# Nanobody variants against tagatose-bisphosphate aldolase from Bacillota

Target sequence: MKRENDGERTMWKWFRKKRITDGEIELILSGTSKDPDPEGWGNTFLYDILELKTGKIIGRCDLRLGNTKTLYIGGNIGYTVYVPYRGKHTAAKACKLLFDVARGFGVKQLIITCNPDNLASYRTCELAGCTLKEIVPVPLDHELYLQGDRYKAIFIKNLVESTD

Starting nanobody, numbered sequentially: QVKLQESGGGLVQPGESLTLSCAVSVRTFRIKLMGWYRQAPGKQREMVASILNNGSAFYLDSVKGRFTVSRDNTKNTVKLQMNSLKPEDTAIYYCNALTFRGADGYDYWGQGTQVTVSS

Co-folded model of the target and the binder:
């Protein structure tokens, strides 16, 4: 019985309010921003990482949409897992959820970067299913150079299905 | 080490204003995101306002129009102007600073400052 257009619009709105979860963690949108510089950090979506079993916020992550020189070095994804909650591959699980979010925006490829000597972050990129593309120097004019970063490992995640 | 120091909390009457301030003691890197979270007794911590280093701000819906976040990048300070305070704004308010360093980042939190709006 499909006679209530309002009921169908309400159900359609419910489908658009998707929970971002793998059954163990859930990403809760906590903020958004837009870098006005068209060559900057793009549109950023900030999430709290909720552990479903405990109801605790155990970290944060973000998705930075865009394809700029800034983002090639800084990456499309950021994360932190708070010290008491580390050791459960939570950052890699969060990355995989962010891949699904990015697919919903029509994004075909994401870049994730870390300092090559940050072994935990390097491992997270591998566990999330990213492929190392290269290790490059941070450009002198990049924001991260000013913060003390000198090299980045550039990991690529292709979001397009393999049959494509 | 990064240290966050809040100030400006207190007891006020409904409709009054407070300004919270937070100084971040960091000299060697830039803070991408600063902001304020609050936690009332028995409730989950919630983001009240945040502001990127480029000035872009985000607010909890219930405080839009009443609260304003601002930052001074030369002093690494963030402020929250809280106008038209209501009893439901009563909480401990925490300063937060987030660094972006490629994929890995760190949250830094202050110890909190109490805001009490009498009912």
């Amino acid at each position: 019985m499909k006679r209530e257009n309002d009921g169908e619009r309400t159900m359609w709105k419910w489908f658009r309010k998707k929970r971002i979860t793998d059954g163990e963690i859930e990403l809760i949108l906590s903020g958004t921003s837009k870098d006005p510089d068209p060559e900057g950090w793009g549109n950023t979506f900030l999430y709290d990482i909720l552990e479903l079993k405990t109801g605790k916020i155990i970290g944060r992550c973000d998705l930075r949409l865009g394809n700029t020189k800034t983002l090639y070095i800084g990456g499309n994804i950021g994360y932190t897992v708070y010290v008491p909650y580390r050791g459960k591959h939570t950052a890699a699980k969060a990355c995989k959820l962010l891949f699904d979010v990015a697919r919903g925006f029509g994004v075909k490829q994401l870049i994730i970067t870390c300092n090559p000597d940050n072994l935990a972050s390097y491992r997270t990129c591998e566990l999330a299913g990213c492929t190392l593309k290269e290790i490059v120097p941070v450009p002198l004019d990049h924001e991260l150079y000013l913060q003390g970063d000198r090299y980045k490992a550039i990991f690529i995640k292709n979001l397009v299905e393999s049959t494509d | 080490q990064v240290k966050l120091q809040e100030s400006g909390g207190g007891l006020v009457q409904p409709g009054e204003s407070l300004t919270l301030s937070c100084a971040v003691s960091v000299r060697t890197f830039r803070i991408k995101l600063m902001g304020w979270y609050r936690q009332a007794p028995g409730k989950q911590r919630e983001m009240v306002a945040s502001i990127l280093n480029n000035g872009s701000a985000f607010y909890l819906d219930s405080v839009k129009g009443r609260f304003t976040v601002s930052r001074d990048n030369t002093k690494n300070t963030v402020k929250l102007q809280m106008n038209s305070l209501k009893p439901e704004d009563t909480a401990i308010y925490y300063c937060n600073a987030l660094t972006f360093r490629g994929a890995d980042g760190y949250d830094y939190w202050g110890q909190g400052t109490q805001v009490t709006v009498s009912s």

All structures and binding outcomes below were computational predictions, and none was measured.

## 1. Positions 29 and 105

Changing F to S at position 29 (CDR1) and G to P at position 105 (CDR3) had a negative predicted effect. Binder S29 lost the phenylalanine's contact with target Q147. Binder P105 rested against target G78 but gave up glycine's backbone hydrogen bonds to Y79 and T80, plausibly because proline lacks an amide hydrogen and restricts the backbone.

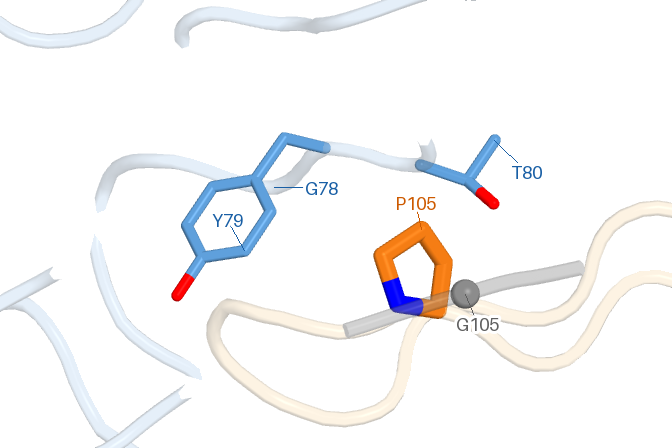
G to P at position 105 near target G78, Y79 and T80, with the old side chain gray, the new one orange and target residues blue. The close-ups each come from a single predicted structure, whose polar contacts are dashed; the text counts only contacts that most of the models share.

## 2. Positions 56 and 106

For S to I at position 56 (CDR2) with Y to R at position 106 (CDR3), the predicted effect was negative. Binder S56 had no stable target contact, and Y106 only grazed target T80 and R86. The variant could not be placed reliably, leaving the cause unclear.

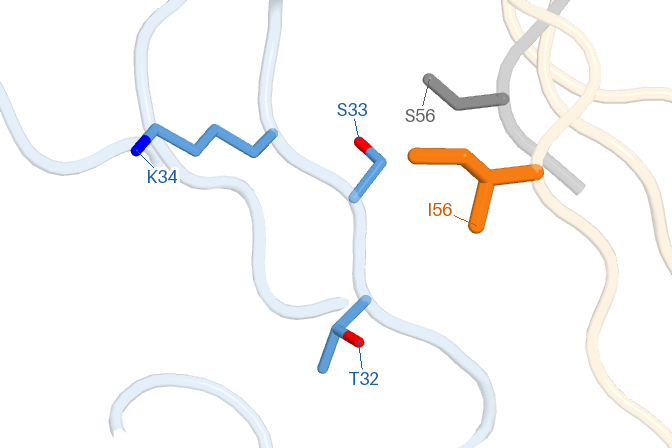
S to I at position 56, with target T32, S33 and K34.

## 3. Positions 33 and 103

L to V at position 33 (CDR1) and A to S at position 103 (CDR3) had a positive predicted effect and gave the new template. Binder V33 kept leucine's contact with target L46. Binder S103 retained backbone pairing with target Y79, shifted its other pairing from T113 to G74, and lay against I112 and T113. Its hydroxyl also bonded to the I77 and T113 backbone, which alanine's methyl cannot do, though the changes were not tested separately.

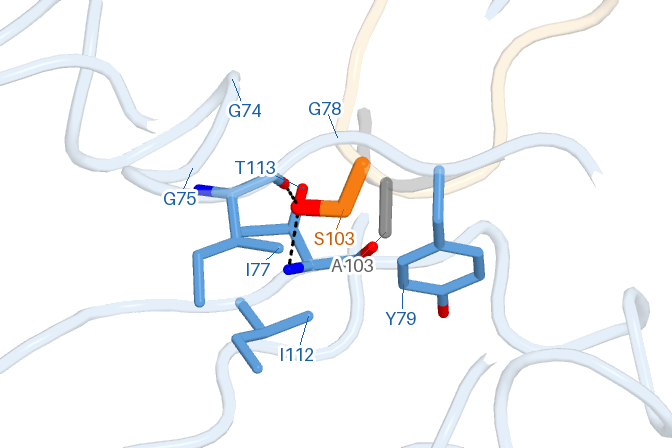
A to S at position 103 among target G74, I77, Y79, I112 and T113.

## 4. Positions 103 and 105

S to Y at position 103 and G to W at position 105 produced a strongly negative predicted effect. No dependable binding mode emerged. Both original binder residues had hydrogen-bonded to the target strand spanning I77 to T80, where large rings probably lacked room.

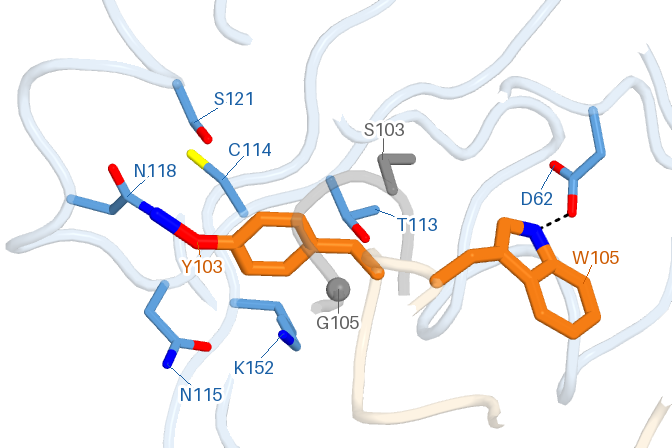
S to Y at position 103 and G to W at position 105, with target D62, T113, N118 and K152.

## 5. Position 102

The predicted effect of G to W at position 102 (CDR3) was strongly negative. Binder G102 had lightly contacted target W41, R64, G74, T113 and L144, whereas the variant had no reliable placement. The glycine's surroundings were probably too confined for an indole.

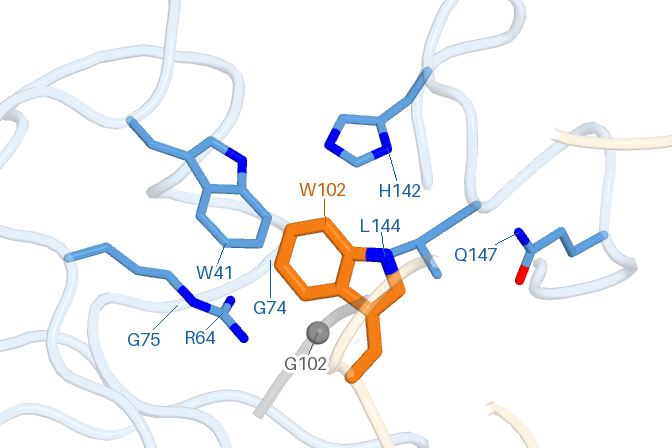
G to W at position 102 among target W41, R64, G74 and L144.

## 6. Positions 58 and 99

Together, F to S at position 58 (CDR2) and T to S at position 99 (CDR3) had a negative predicted effect. Binder F58 had covered target W12, S30 and G31, while serine only brushed S30. At binder position 99, a hydrogen bond to target Q147 faded to marginal contact. Either loss could have contributed.

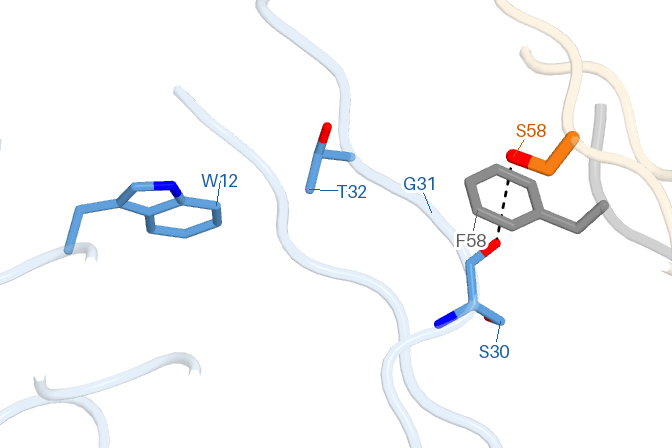
F to S at position 58, with target W12, S30 and G31.

## 7. Positions 33 and 101

Returning V to L at position 33 while changing R to H at position 101 (CDR3) gave a negative predicted effect. The binder's leucine only skimmed target L46, against which valine had sat closely. Binder H101 exchanged arginine's backbone bond to target R64 for hydrogen bonds to D149 and K152, which did not translate into an overall gain.

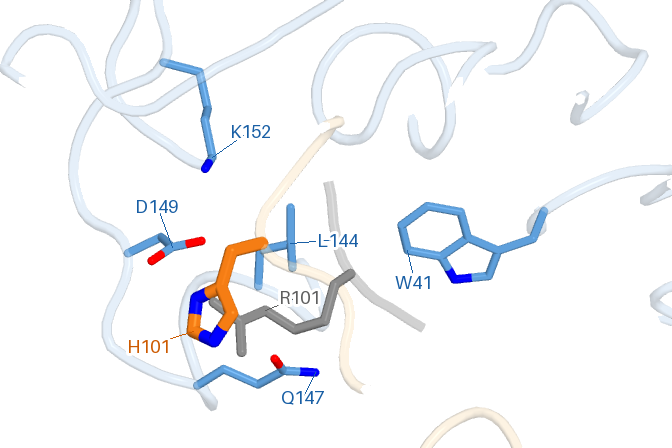
R to H at position 101 near target Q147, D149 and K152.

## 8. Positions 33 and 100

The predicted effect was negative for V to E at position 33 with F to W at position 100 (CDR3). Binder E33 left target L46 for a salt bridge with R60 and a hydrogen bond to Y82. Meanwhile, binder N96 lost its bond to R60, so the glutamate may have displaced an existing partner. Binder W100 leaned on target R64, abandoning phenylalanine's contacts with W41 and Q147.

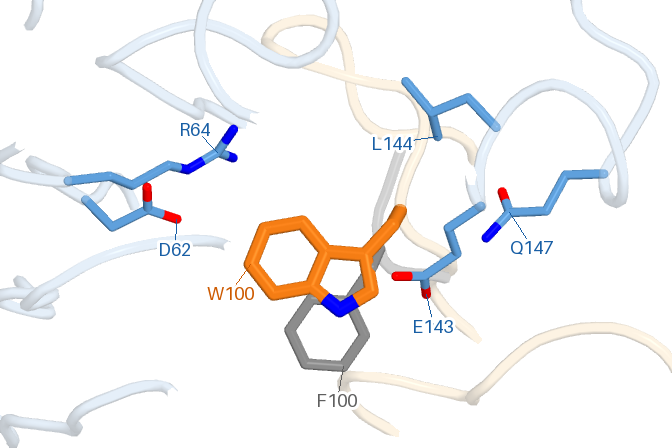
F to W at position 100, with the old binder laid onto the new pose beside target D62, R64 and Q147.

## 9. Position 104

D to F at position 104 (CDR3) had a positive predicted effect, and this variant became the template. Binder D104 had formed a salt bridge with target K152 and hydrogen bonds to N118 and the N115 backbone. Phenylalanine simply lay against N118, while the binder's framework residues Y37, Q44 and M47 gained contacts with target D48, G55 and S30, respectively. Aspartate's bonds may not have repaid the cost of removing water from its charge, or the whole binder may have settled better.

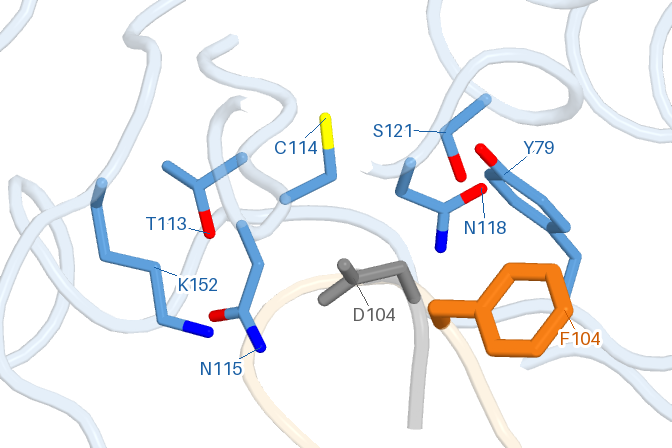
D to F at position 104 near target N115, N118 and K152.

## 10. Positions 30 and 102

Combining R to Q at position 30 (CDR1) with G to P at position 102 had a strongly negative predicted effect. The neutral binder Q30 lost arginine's salt bridge to target E143. Binder P102 touched target T113 but lacked glycine's backbone bond to R64. The binder also shifted, and its K32 switched from target D62 to E143, suggesting disruption beyond the changed sites.

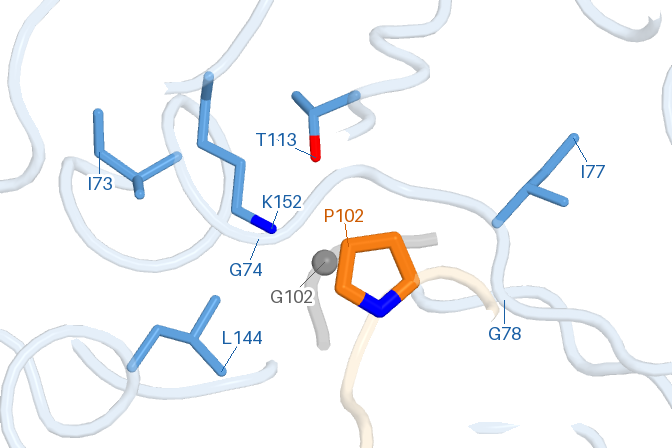
G to P at position 102 among target G74, I77, T113 and K152.

## 11. Positions 100 and 101

With F to L at position 100 and R to M at position 101, the predicted effect was strongly negative. Binder L100 preserved much of the ring's contact, reaching target D62, G78 and Y79. Binder M101 met target W41 but lost arginine's salt bridge with D149 and hydrogen bonds to Q147 and K152. Losing the charge was a plausible, though not isolated, cause.

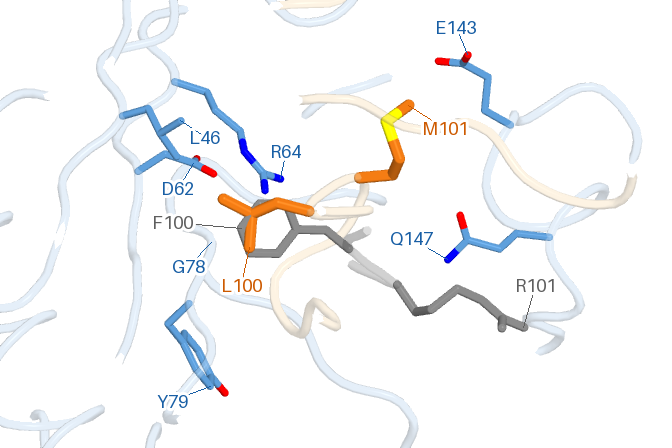
F to L at position 100 and R to M at position 101, with target D62, R64, Y79 and Q147.

## 12. Positions 56 and 105

S to N at position 56 and G to A at position 105 had a strongly negative predicted effect. Binder S56 had been resting against target S33, which asparagine only grazed. Binder A105 kept the backbone bonds to target Y79 and T80 and added nonpolar contact with T80. Although binder K32 and R101 lost bonds elsewhere, the contacts did not readily explain so large a decline.

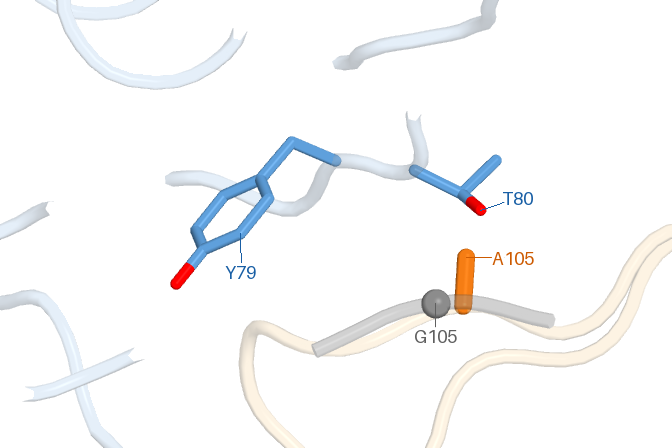
G to A at position 105 beside target Y79 and T80.

## 13. Positions 29 and 107

A positive predicted effect followed F to L at position 29 and D to G at position 107 (CDR3), and both entered the template. Binder L29 lost contact with target Q147, which binder R30 took up. Binder G107 gave up aspartate's salt bridge to target R60 and most of its contact with Y82. Binder Y37 and L52 gained contacts with target I57 and L46, so a rearrangement may have outweighed the local losses.

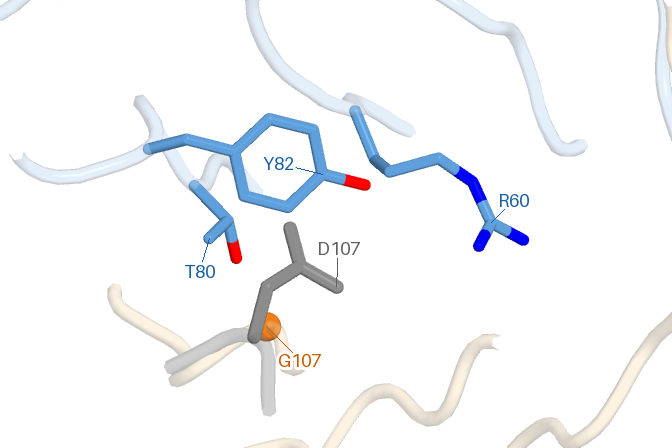
D to G at position 107 near target R60, T80 and Y82.

## 14. Positions 58 and 103

The pairing of F to D at position 58 and S to G at position 103 had a strongly negative predicted effect. The complex could not be modelled with confidence. One change put a charge where the binder's ring had covered target L29, S30 and G31, and the other removed the hydroxyl bonded to the backbone of target I77 and T113. Either could have been responsible.

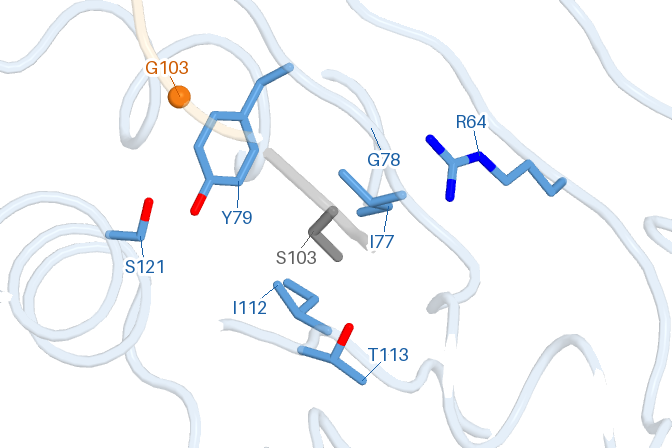
S to G at position 103, with the variant laid onto the earlier pose near target I77, Y79 and T113.

## 15. Positions 30 and 99

For R to S at position 30 and T to Y at position 99, the predicted effect was positive, and the template was updated. Binder S30 kept only a trace of arginine's contact with target Q147, and neither residue at position 99 engaged the target consistently. Any benefit was presumably indirect: binder K32 regained its salt bridge with target D62 and binder F100 its contact with G78, although CDR2 lost some contacts.

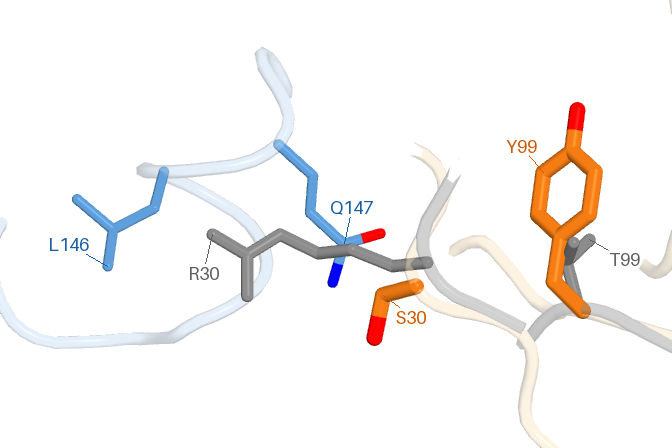
R to S at position 30 and T to Y at position 99, with target L146 and Q147.

## 16. Position 50

Changing S to R at position 50 (CDR2) had a strongly negative predicted effect. Binder S50 had hydrogen-bonded to the backbone of target S30, and the variant found no convincing orientation. A long, charged side chain probably could not fit where a small hydroxyl had met the target's strand.

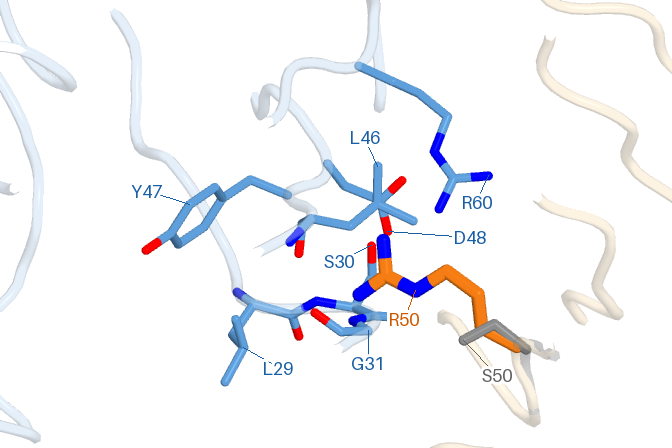
S to R at position 50, with the variant laid onto the earlier pose near target S30, L46, D48 and R60.

## 17. Position 102

G to S at position 102 had a negative predicted effect, leaving the template unchanged. Binder S102 kept the backbone bond to target R64 and added hydrogen bonds to T113 and K152. However, binder K32 lost its salt bridge to target D62, and binder Q44 its bond to T54. Even a small side chain here may have nudged the binder out of register.

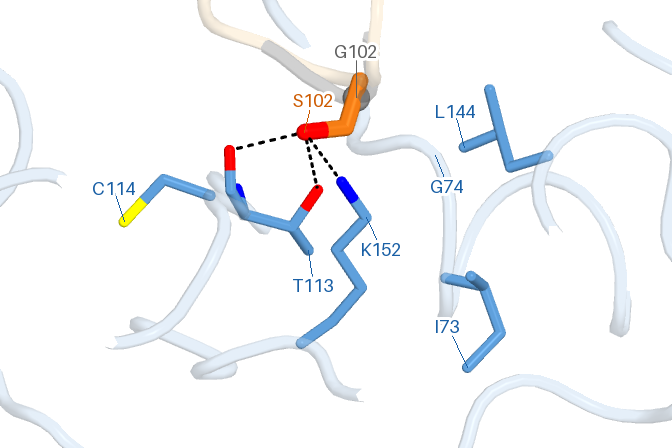
G to S at position 102 among target G74, T113 and K152.

## Final design and target preferences

Variant 15 was the best overall, with a confidently modelled interface and a strongly positive predicted effect relative to the start. It carried L29, S30, V33, Y99, S103, F104 and G107.

Final sequence: QVKLQESGGGLVQPGESLTLSCAVSVRTLSIKVMGWYRQAPGKQREMVASILNNGSAFYLDSVKGRFTVSRDNTKNTVKLQMNSLKPEDTAIYYCNALYFRGSFGYGYWGQGTQVTVSS

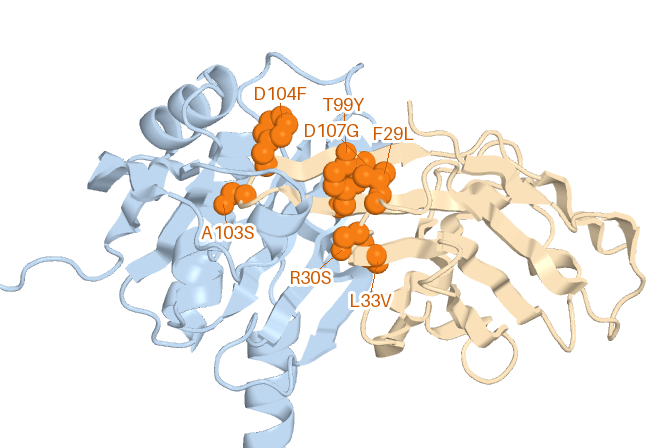
The final complex, with the target pale blue, the binder pale orange and side chains that differ from the start as orange spheres.

The predictions favored an interface centered on binder positions 100 to 105: F100 against target D62, R64, G78 and Y79; a positive R101 beside target D149; a small hydroxyl at 103 reaching the target's I77 and T113 backbone; and phenylalanine over aspartate at 104, beside target N118. Glycine was preferred at 102 and accompanied every improvement at 105, where the backbone paired with target Y79.

Around this core, they favored a small polar binder S50 and an aromatic F58 over the target's L29 to G31 strand, and a compact V33 against target L46. Binder Y37 and N96 supplied hydrogen bonds to target R60. Preferences at 33, 58, 100, 101, 103 and 105 rested on paired changes and were less certain.

The predictions argued against bulk at binder positions 50, 102, 103 and 105, and against judging a change by its polar bonds alone, since variants lacking the salt bridges at 104 and 107 improved while added hydrogen bonds at 102 did not help.